# Minibinder design against a DUF3077 domain-containing protein

The target is a DUF3077 domain-containing protein from Pseudomonadaceae.

Target sequence: MKAHTQPQAVTRHRGFGDVPRGIPVFAVQQGVPAVDALEYALCMLSAASSQVRAGAEAARDVDDETCKWATYYLLESVEALLSASISGMREEVQ

Starting minibinder: MIERVIALLKESIDKNNIVLEKVAIGSDQSIREAISLLKQIIQLNKEAKKLLPESIEEERRERNN

Here is the predicted structure of the unmutated complex.
């Protein structure tokens, strides 16, 4: 399809923010370069990994439940960034 | 449970780095491979998201016993 690199892949709109009853609290905006969204997701994954490791090593001194919920919500953001990027990337390879 | 979450996140990070390399190549095949990896990362994250509340509940029971 395309003969050269594709810097044009951008995110599609993707709501997130786990609200059991309906409308997502947040959204990945449409139009963010996919590479940028994915680099941001990598930073969030790295932060989540560091947070879980820190909690495991110092569990007695840390509010472990809060750290686990923070990790949970970081992963929601990562999932949204990746899903929005997939949607944008699929458009580019059609 | 937490050991599993750590492993899932490590694998997710490793795969995300591979995705960035494939996006930089930008060929149709590399993009398809990147999409497949992204779907795998999403599944790893879904499992980690499931285990985190379960770990909280497990620790509460241990503390209350």
């Amino acid at each position: 399809m395309k003969a050269h690199t594709q810097p044009q892949a951008v995110t599609r709109h993707r709501g997130f923010g786990d609200v059991p009853r309906g409308i997502p609290v947040f959204a990945v905006q449409q139009g963010v370069p996919a590479v940028d969204a994915l680099e941001y997701a990598l930073c969030m994954l790295s932060a989540a990994s560091s947070q879980v490791r820190a909690g495991a090593e110092a569990a007695r001194d840390v509010d472990d439940e809060t750290c686990k919920w923070a990790t949970y919500y970081l992963l929601e953001s990562v999932e949204a960034l990746l899903s929005a990027s997939i949607s944008g990337m699929r458009e580019e390879v059609q | 449970m937490i050991e599993r979450v750590i492993a899932l996140l490590k694998e997710s990070i490793d795969k995300n780095n591979i995705v960035l390399e494939k996006v930089a190549i930008g060929s149709d095949q590399s993009i398809r491979e990147a999409i497949s990896l992204l779907k795998q990362i999403i599944q790893l994250n879904k499992e980690a998201k499931k285990l985190l509340p379960e770990s909280i509940e497990e620790e509460r029971r241990e503390r209350n016993n």

All structures and changes in binding described here are computational predictions, not experimental observations.

Trial 1. V23Y enlarges Val23, which sits in the binder's first helix against target Met89. Predicted affinity is lower than for the starting design, which remains the current lead. The tyrosine keeps Met89, reaches target Val35 and hydrogen-bonds to the backbone of target Ala9, but binder Ile31 loses touch with Met89. The ring may gain its contacts at the expense of existing packing.

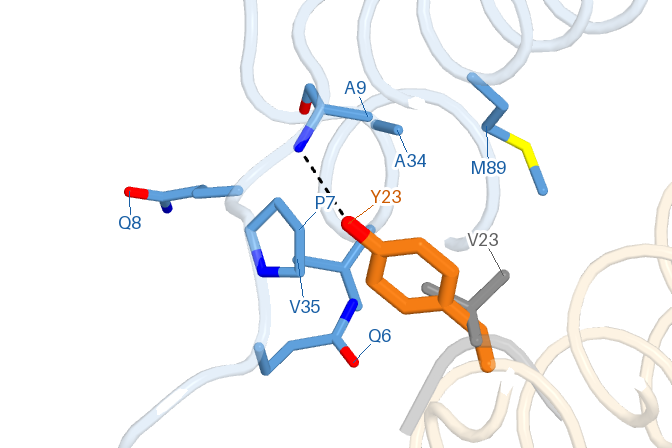
V23Y near target Ala9, Val35 and Met89, with the old side chain gray, the new one orange and target residues blue. These views use one predicted model apiece and draw its polar contacts as dashes; the text goes by what most predictions agree on, which may be fewer bonds.

Trial 2. L38A shortens binder Leu38, a second-helix residue that meets a hydrophobic patch of target Leu38, Leu82, Ile86 and Met89. The edit is predicted to be strongly deleterious and is dropped. No reliable binding arrangement emerges, so the cause is uncertain, though this version of the binder may depend on the leucine to settle onto the patch.

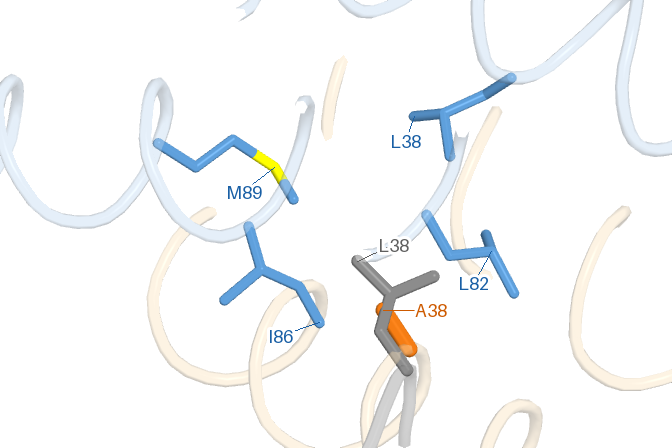
L38A with target Leu38, Leu82, Ile86 and Met89.

Trial 3. A7P puts proline in the binder's first helix, where Ala7 has no consistent contact with the target. The modelled interaction gets stronger, and this becomes the current lead. Pro7 also stays clear of the target, but binder Leu9 now reaches target Val52. Proline restricts the backbone and removes a helical hydrogen-bond donor, so it may help indirectly by adjusting how the start of the helix lies.

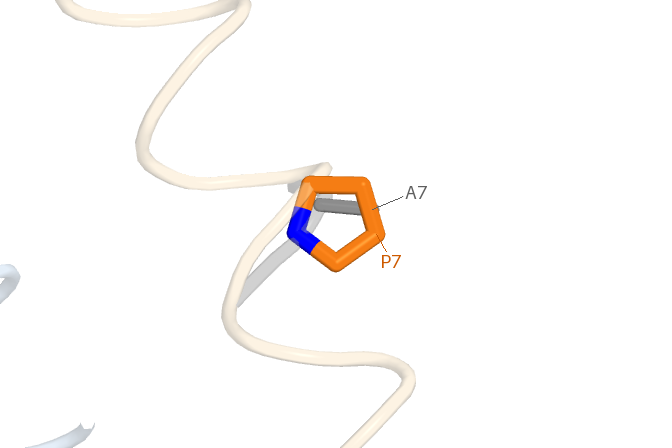
A7P, with no target residue near enough to draw.

Trial 4. K49Y replaces Lys49 in the binder's second helix. The lysine lies along target Tyr72, Leu75 and Glu76 and forms a salt bridge with target Glu79. Predicted affinity is far lower, and the current lead stands. The variant has no dependable placement on the target. Losing the positive charge beside the glutamates is a plausible cause, and the rigid ring may also fit poorly.

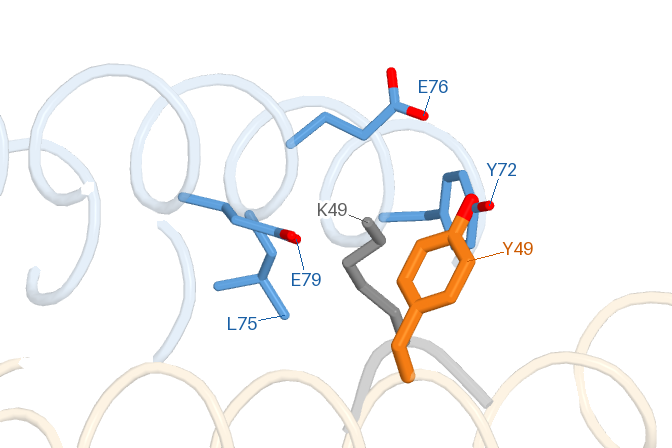
K49Y in an overlay with target Tyr72, Leu75, Glu76 and Glu79.

Trial 5. K49L substitutes an aliphatic side chain for the same lysine, the partner of target Glu79. This too is predicted to be strongly deleterious, so Lys49 stays. Again the position of the binder is unresolved. Since both aromatic and aliphatic replacements fare badly, the site probably needs what lysine combines: a slender chain for packing and a charged tip.

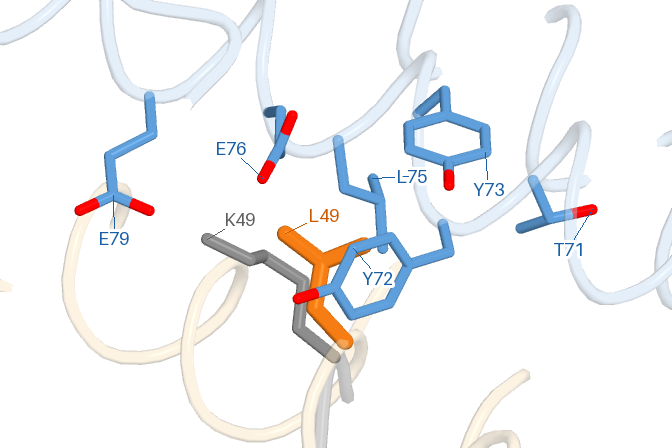
K49L in an overlay with target Tyr72, Leu75, Glu76 and Glu79.

Trial 6. P53V changes Pro53, which rests against target Trp69 and Tyr72 from the binder's second helix. The modelled interaction gets much weaker, and the proline is retained. The binder docks differently, with Val53 beside target Leu42. Proline rings pack well against aromatic side chains, and this one may also shape the helix to fit the original site.

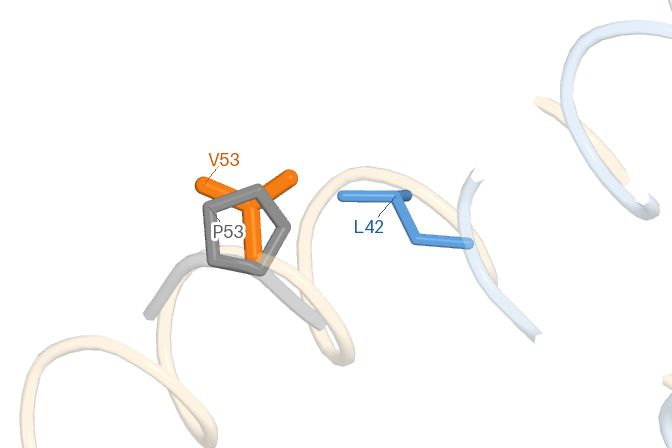
P53V near target Leu42, with the earlier binder superimposed.

Trial 7. L52Y enlarges the neighboring binder residue, Leu52, which nestles among target Lys68, Thr71 and Tyr72. With predicted affinity much lower, the edit is set aside. The prediction yields no trustworthy complex from which to read new contacts. A space that suits leucine may be too tight for a long, flat ring with a polar end.

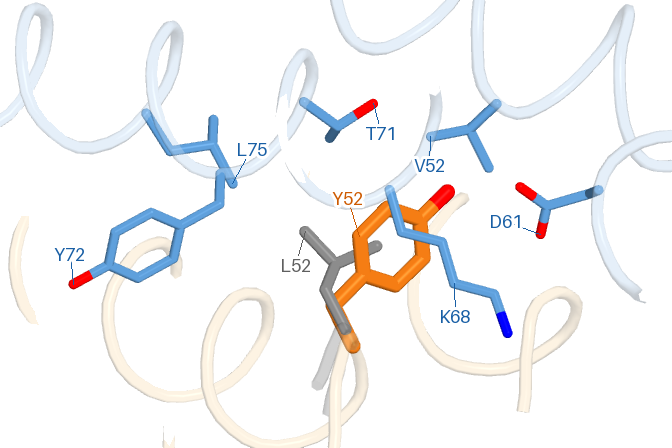
L52Y with target Val52, Lys68, Thr71, Tyr72 and Leu75.

Trial 8. R32E reverses the charge of Arg32, in the binder's second helix, where it touches target Val93. The edit is predicted to be neutral and is not adopted. Glu32 only grazes Val93, and binder Ile31 loses its contact with target Met89. In this design, neither the positive charge nor its contact seems to contribute much.

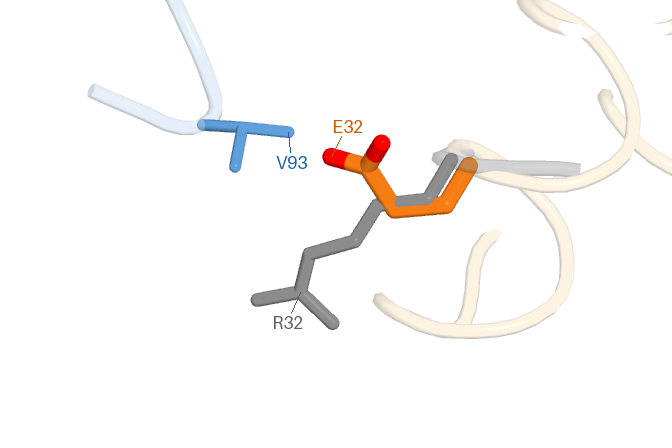
R32E beside target Val93.

Trial 9. L38A returns, now in the binder carrying Pro7, again removing the leucine that meets target Leu38, Leu82, Ile86 and Met89. This time it is predicted to be beneficial, and it joins the current lead. Ala38 keeps only Ile86, but binder Val19, Leu20 and Asp28 gain contacts with target Leu38, Val35 and Val93, respectively. The smaller side chain may let the surrounding helices settle closer. Only A7P separates this variant from that of trial 2, so the effect appears to depend on context, although the contacts do not show how so distant a proline matters.

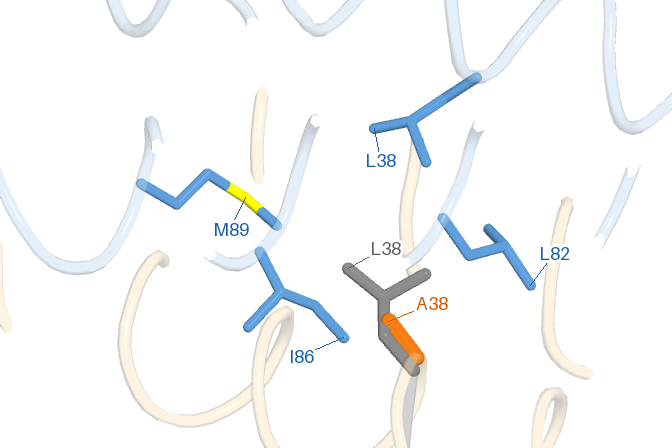
L38A in the Pro7 binder, with target Leu38, Leu82, Ile86 and Met89.

Trial 10. R32K keeps the charge of binder Arg32, which in the current lead both touches target Val93 and hydrogen-bonds to its backbone. The modelled interaction gets weaker, so arginine stays. Lys32 still touches Val93 but lacks the hydrogen bond. Farther along, binder Ile42 and Lys46 lose packing against target Glu79, and binder Pro53 against target Trp69. Arginine may now matter for its hydrogen bond, which was absent when glutamate was tolerated in trial 8.

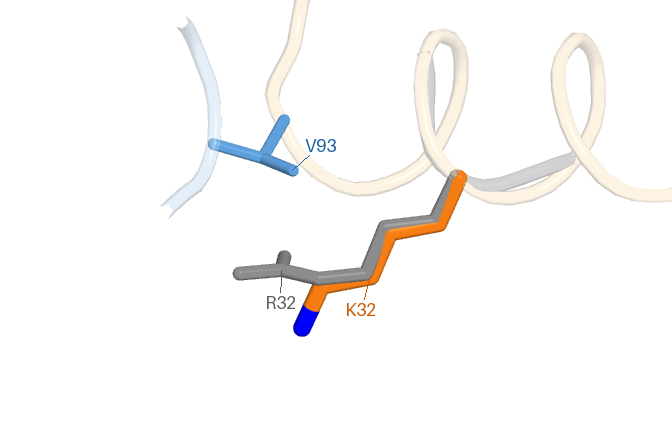
R32K beside target Val93.

Trial 11. I35L swaps Ile35 for its isomer, at a point where the binder's second helix contacts target Met89 and Arg90. Predicted affinity is far lower, and the edit is discarded. No credible bound arrangement is found. Size and hydrophobicity are essentially unchanged, which points tentatively to shape: isoleucine branches at the beta carbon, while leucine branches farther out.

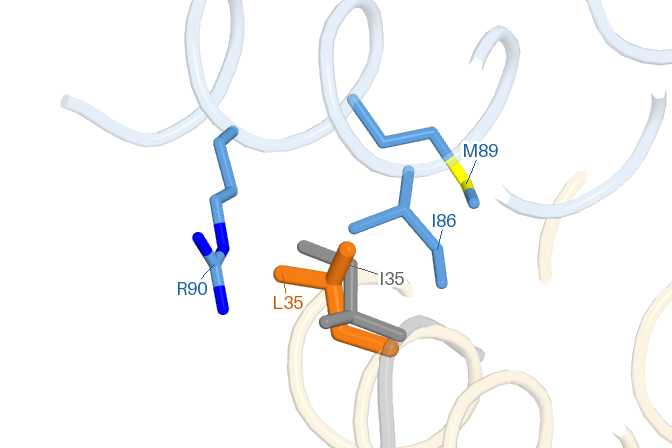
I35L with target Ile86, Met89 and Arg90.

Trial 12. I31V trims a carbon from binder Ile31, a second-helix residue lying against target Met89 and Val93. The modelled interaction gets much weaker, leaving the current lead unchanged. Val31 keeps both partners, yet binder Ile13, Leu20 and Asp28 lose contact with target Leu42, Val35 and Val93, respectively. The local contacts do not explain so large a drop, but the longer side chain may help seat the whole binder.

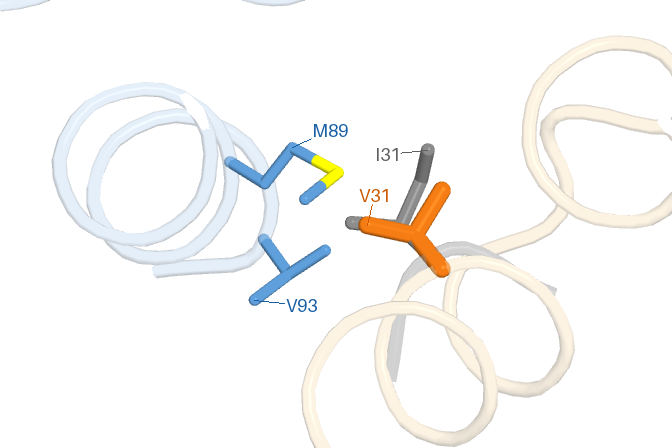
I31V with target Met89 and Val93.

Trial 13. D28S removes the charge from Asp28, which touches target Val93 near the start of the binder's second helix. Predicted affinity is about the same, and Asp28 is kept. Serine makes only marginal contact with Val93, binder Leu20 leaves target Val35, and binder Arg63 loses its salt bridge to target Glu65. These peripheral interactions appear dispensable here.

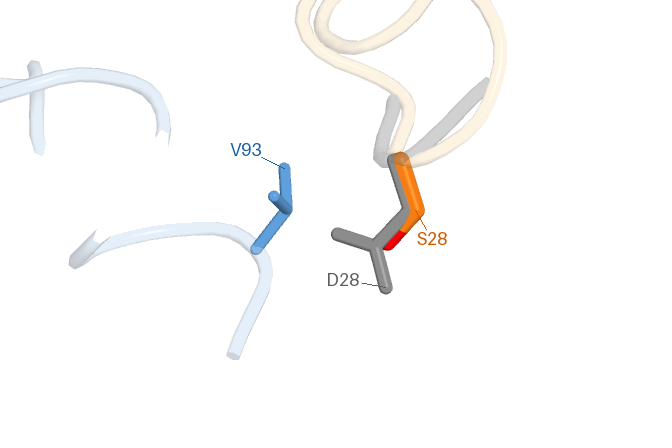
D28S beside target Val93.

Trial 14. N17K introduces a positive charge at Asn17, in the binder's first helix next to target Leu42. The edit is predicted to be strongly deleterious and is not carried forward. Lys17 still reaches Leu42, but binder Asp28 and Arg32 both let go of target Val93, and the backbone hydrogen bond disappears. A charge beside this hydrophobic surface may shift the binder, though the link to those distant losses is unclear.

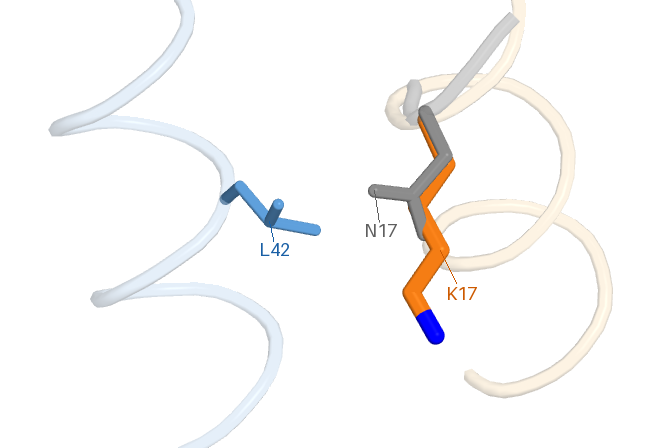
N17K beside target Leu42.

Trial 15. I56R replaces Ile56, late in the binder's second helix, where it sits among target Glu65, Lys68 and Trp69. Predicted affinity is much lower, so the isoleucine remains. The binder moves to another orientation in which Arg56 has no persistent target contact. Despite the nearby glutamate, the site probably favors a compact hydrophobic group against the tryptophan and the lysine's carbon chain.

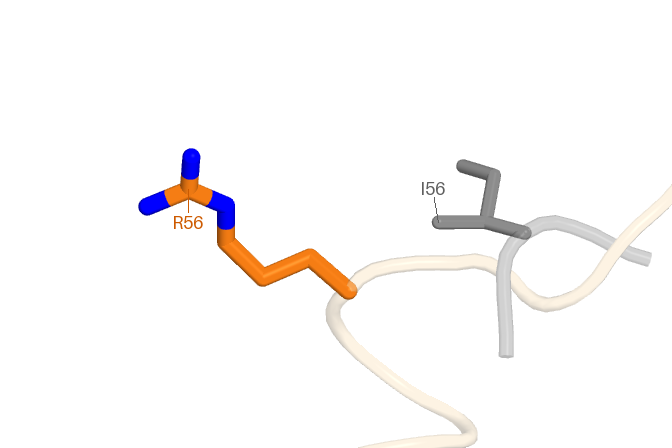
I56R with the earlier binder superimposed and no target residue near enough to draw.

Trial 16. N16L makes binder Asn16 nonpolar. This first-helix residue touches target Leu42 and Leu45 and hydrogen-bonds to the backbone of target Leu38. The modelled interaction gets stronger, making this the current lead. Leu16 lies against target Ala41 and Leu42. The hydrogen bond is gone, binder Ile13 and Asn17 draw back from Leu42, and binder Leu20 leaves target Val35. Burying leucine on this hydrophobic surface probably outweighs those losses, since it avoids the cost of stripping water from an amide.

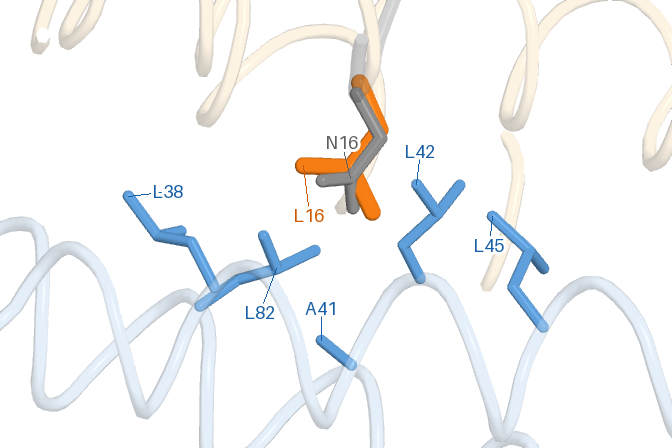
N16L with target Leu38, Ala41, Leu42 and Leu45.

Trial 17. I35V shortens binder Ile35, the neighbor of target Met89 and Arg90. The edit is predicted to be neutral, and the current lead holds. Val35 preserves both contacts, although binder Arg32 loses its packing and hydrogen bond with target Val93, suggesting that this bond is not always essential. Compared with leucine in trial 11, valine supports a preference for beta branching, with the caveat that only this variant carries Leu16.

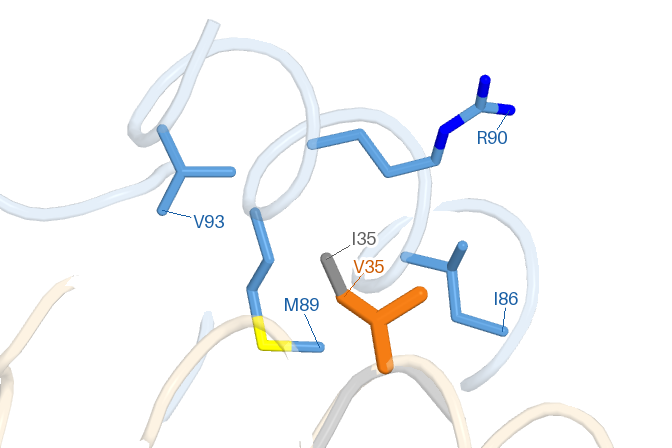
I35V with target Ile86, Met89, Arg90 and Val93.

Trial 18. N17Q lengthens binder Asn17, which now only brushes target Leu42. The modelled interaction is essentially unchanged, so the edit is left out. Gln17 restores contact with Leu42 to no evident advantage. An uncharged amide seems acceptable where lysine was not, although lysine was tried before Leu16 was introduced.

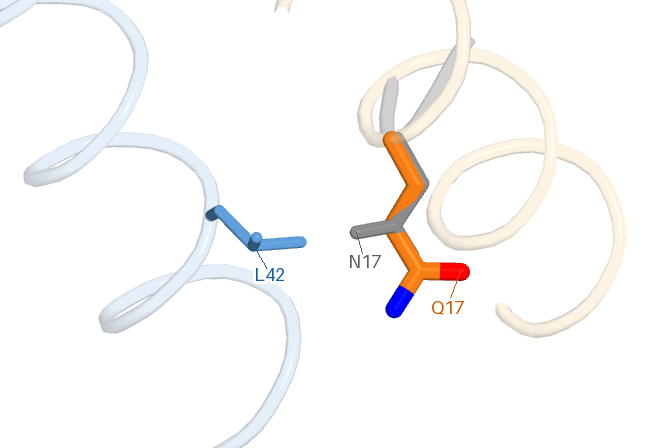
N17Q beside target Leu42.

Trial 19. I41M gives a more flexible side chain to Ile41, which contacts target Leu82 from the binder's second helix. Predicted affinity stays about level, and Ile41 is retained. Methionine keeps the Leu82 contact, while binder Val19 loses target Leu38. This position appears to accept more than one hydrophobic shape.

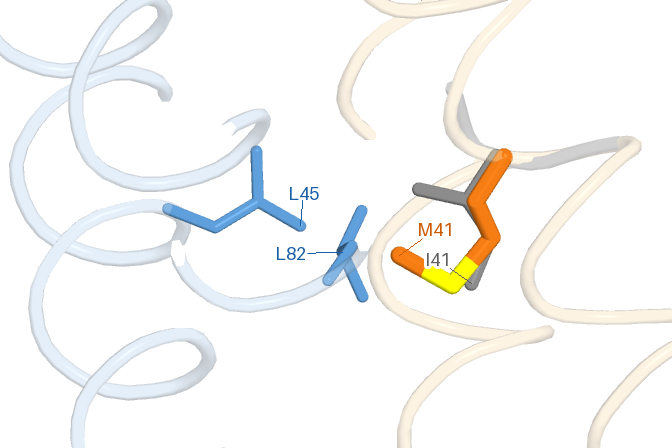
I41M with target Leu45 and Leu82.

The best design overall is that of trial 16, which combines A7P, L38A and N16L. Its predicted affinity is far higher than that of the starting design, and its interface is modelled with confidence.

Final sequence: MIERVIPLLKESIDKLNIVLEKVAIGSDQSIREAISLAKQIIQLNKEAKKLLPESIEEERRERNN

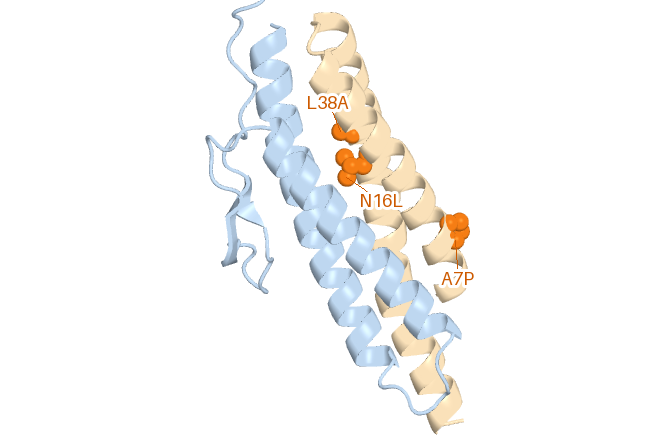
The final complex, with the target pale blue, the binder pale orange and the side chains that differ from the start as orange spheres.

The predictions favor a binder that covers the target's helical surface with closely fitted hydrophobic side chains. On the first helix, binder Leu16 suits target Ala41 and Leu42 better than asparagine does, and an uncharged amide is tolerated at position 17. Binder Ile2, Val5, Ile6, Leu9 and Ile13 cover the stretch from target Leu45 to Val52, though their individual importance is untested. Pro7 appears to help indirectly, and Ala38 is favored only in its company.

On the second helix, the predictions favor the full length of Ile31 and a beta-branched residue at position 35 against target Met89, with isoleucine or methionine at position 41 against target Leu82. Binder Lys49 supplies a positive charge to target Glu79, alongside the untested Lys46. Binder Leu52, Pro53 and Ile56 fit the surface around target Lys68, Trp69 and Tyr72. Near target Val93, binder position 28 tolerates serine, and arginine is preferred to lysine at position 32.

The modelled results argue against tyrosine at binder positions 23 and 52, lysine at 17, arginine at 56, valine at 31 or 53, leucine at 35 and hydrophobic replacements for Lys49. Even conservative edits can carry a large predicted cost, and an edit's effect can reverse when another part of the binder changes.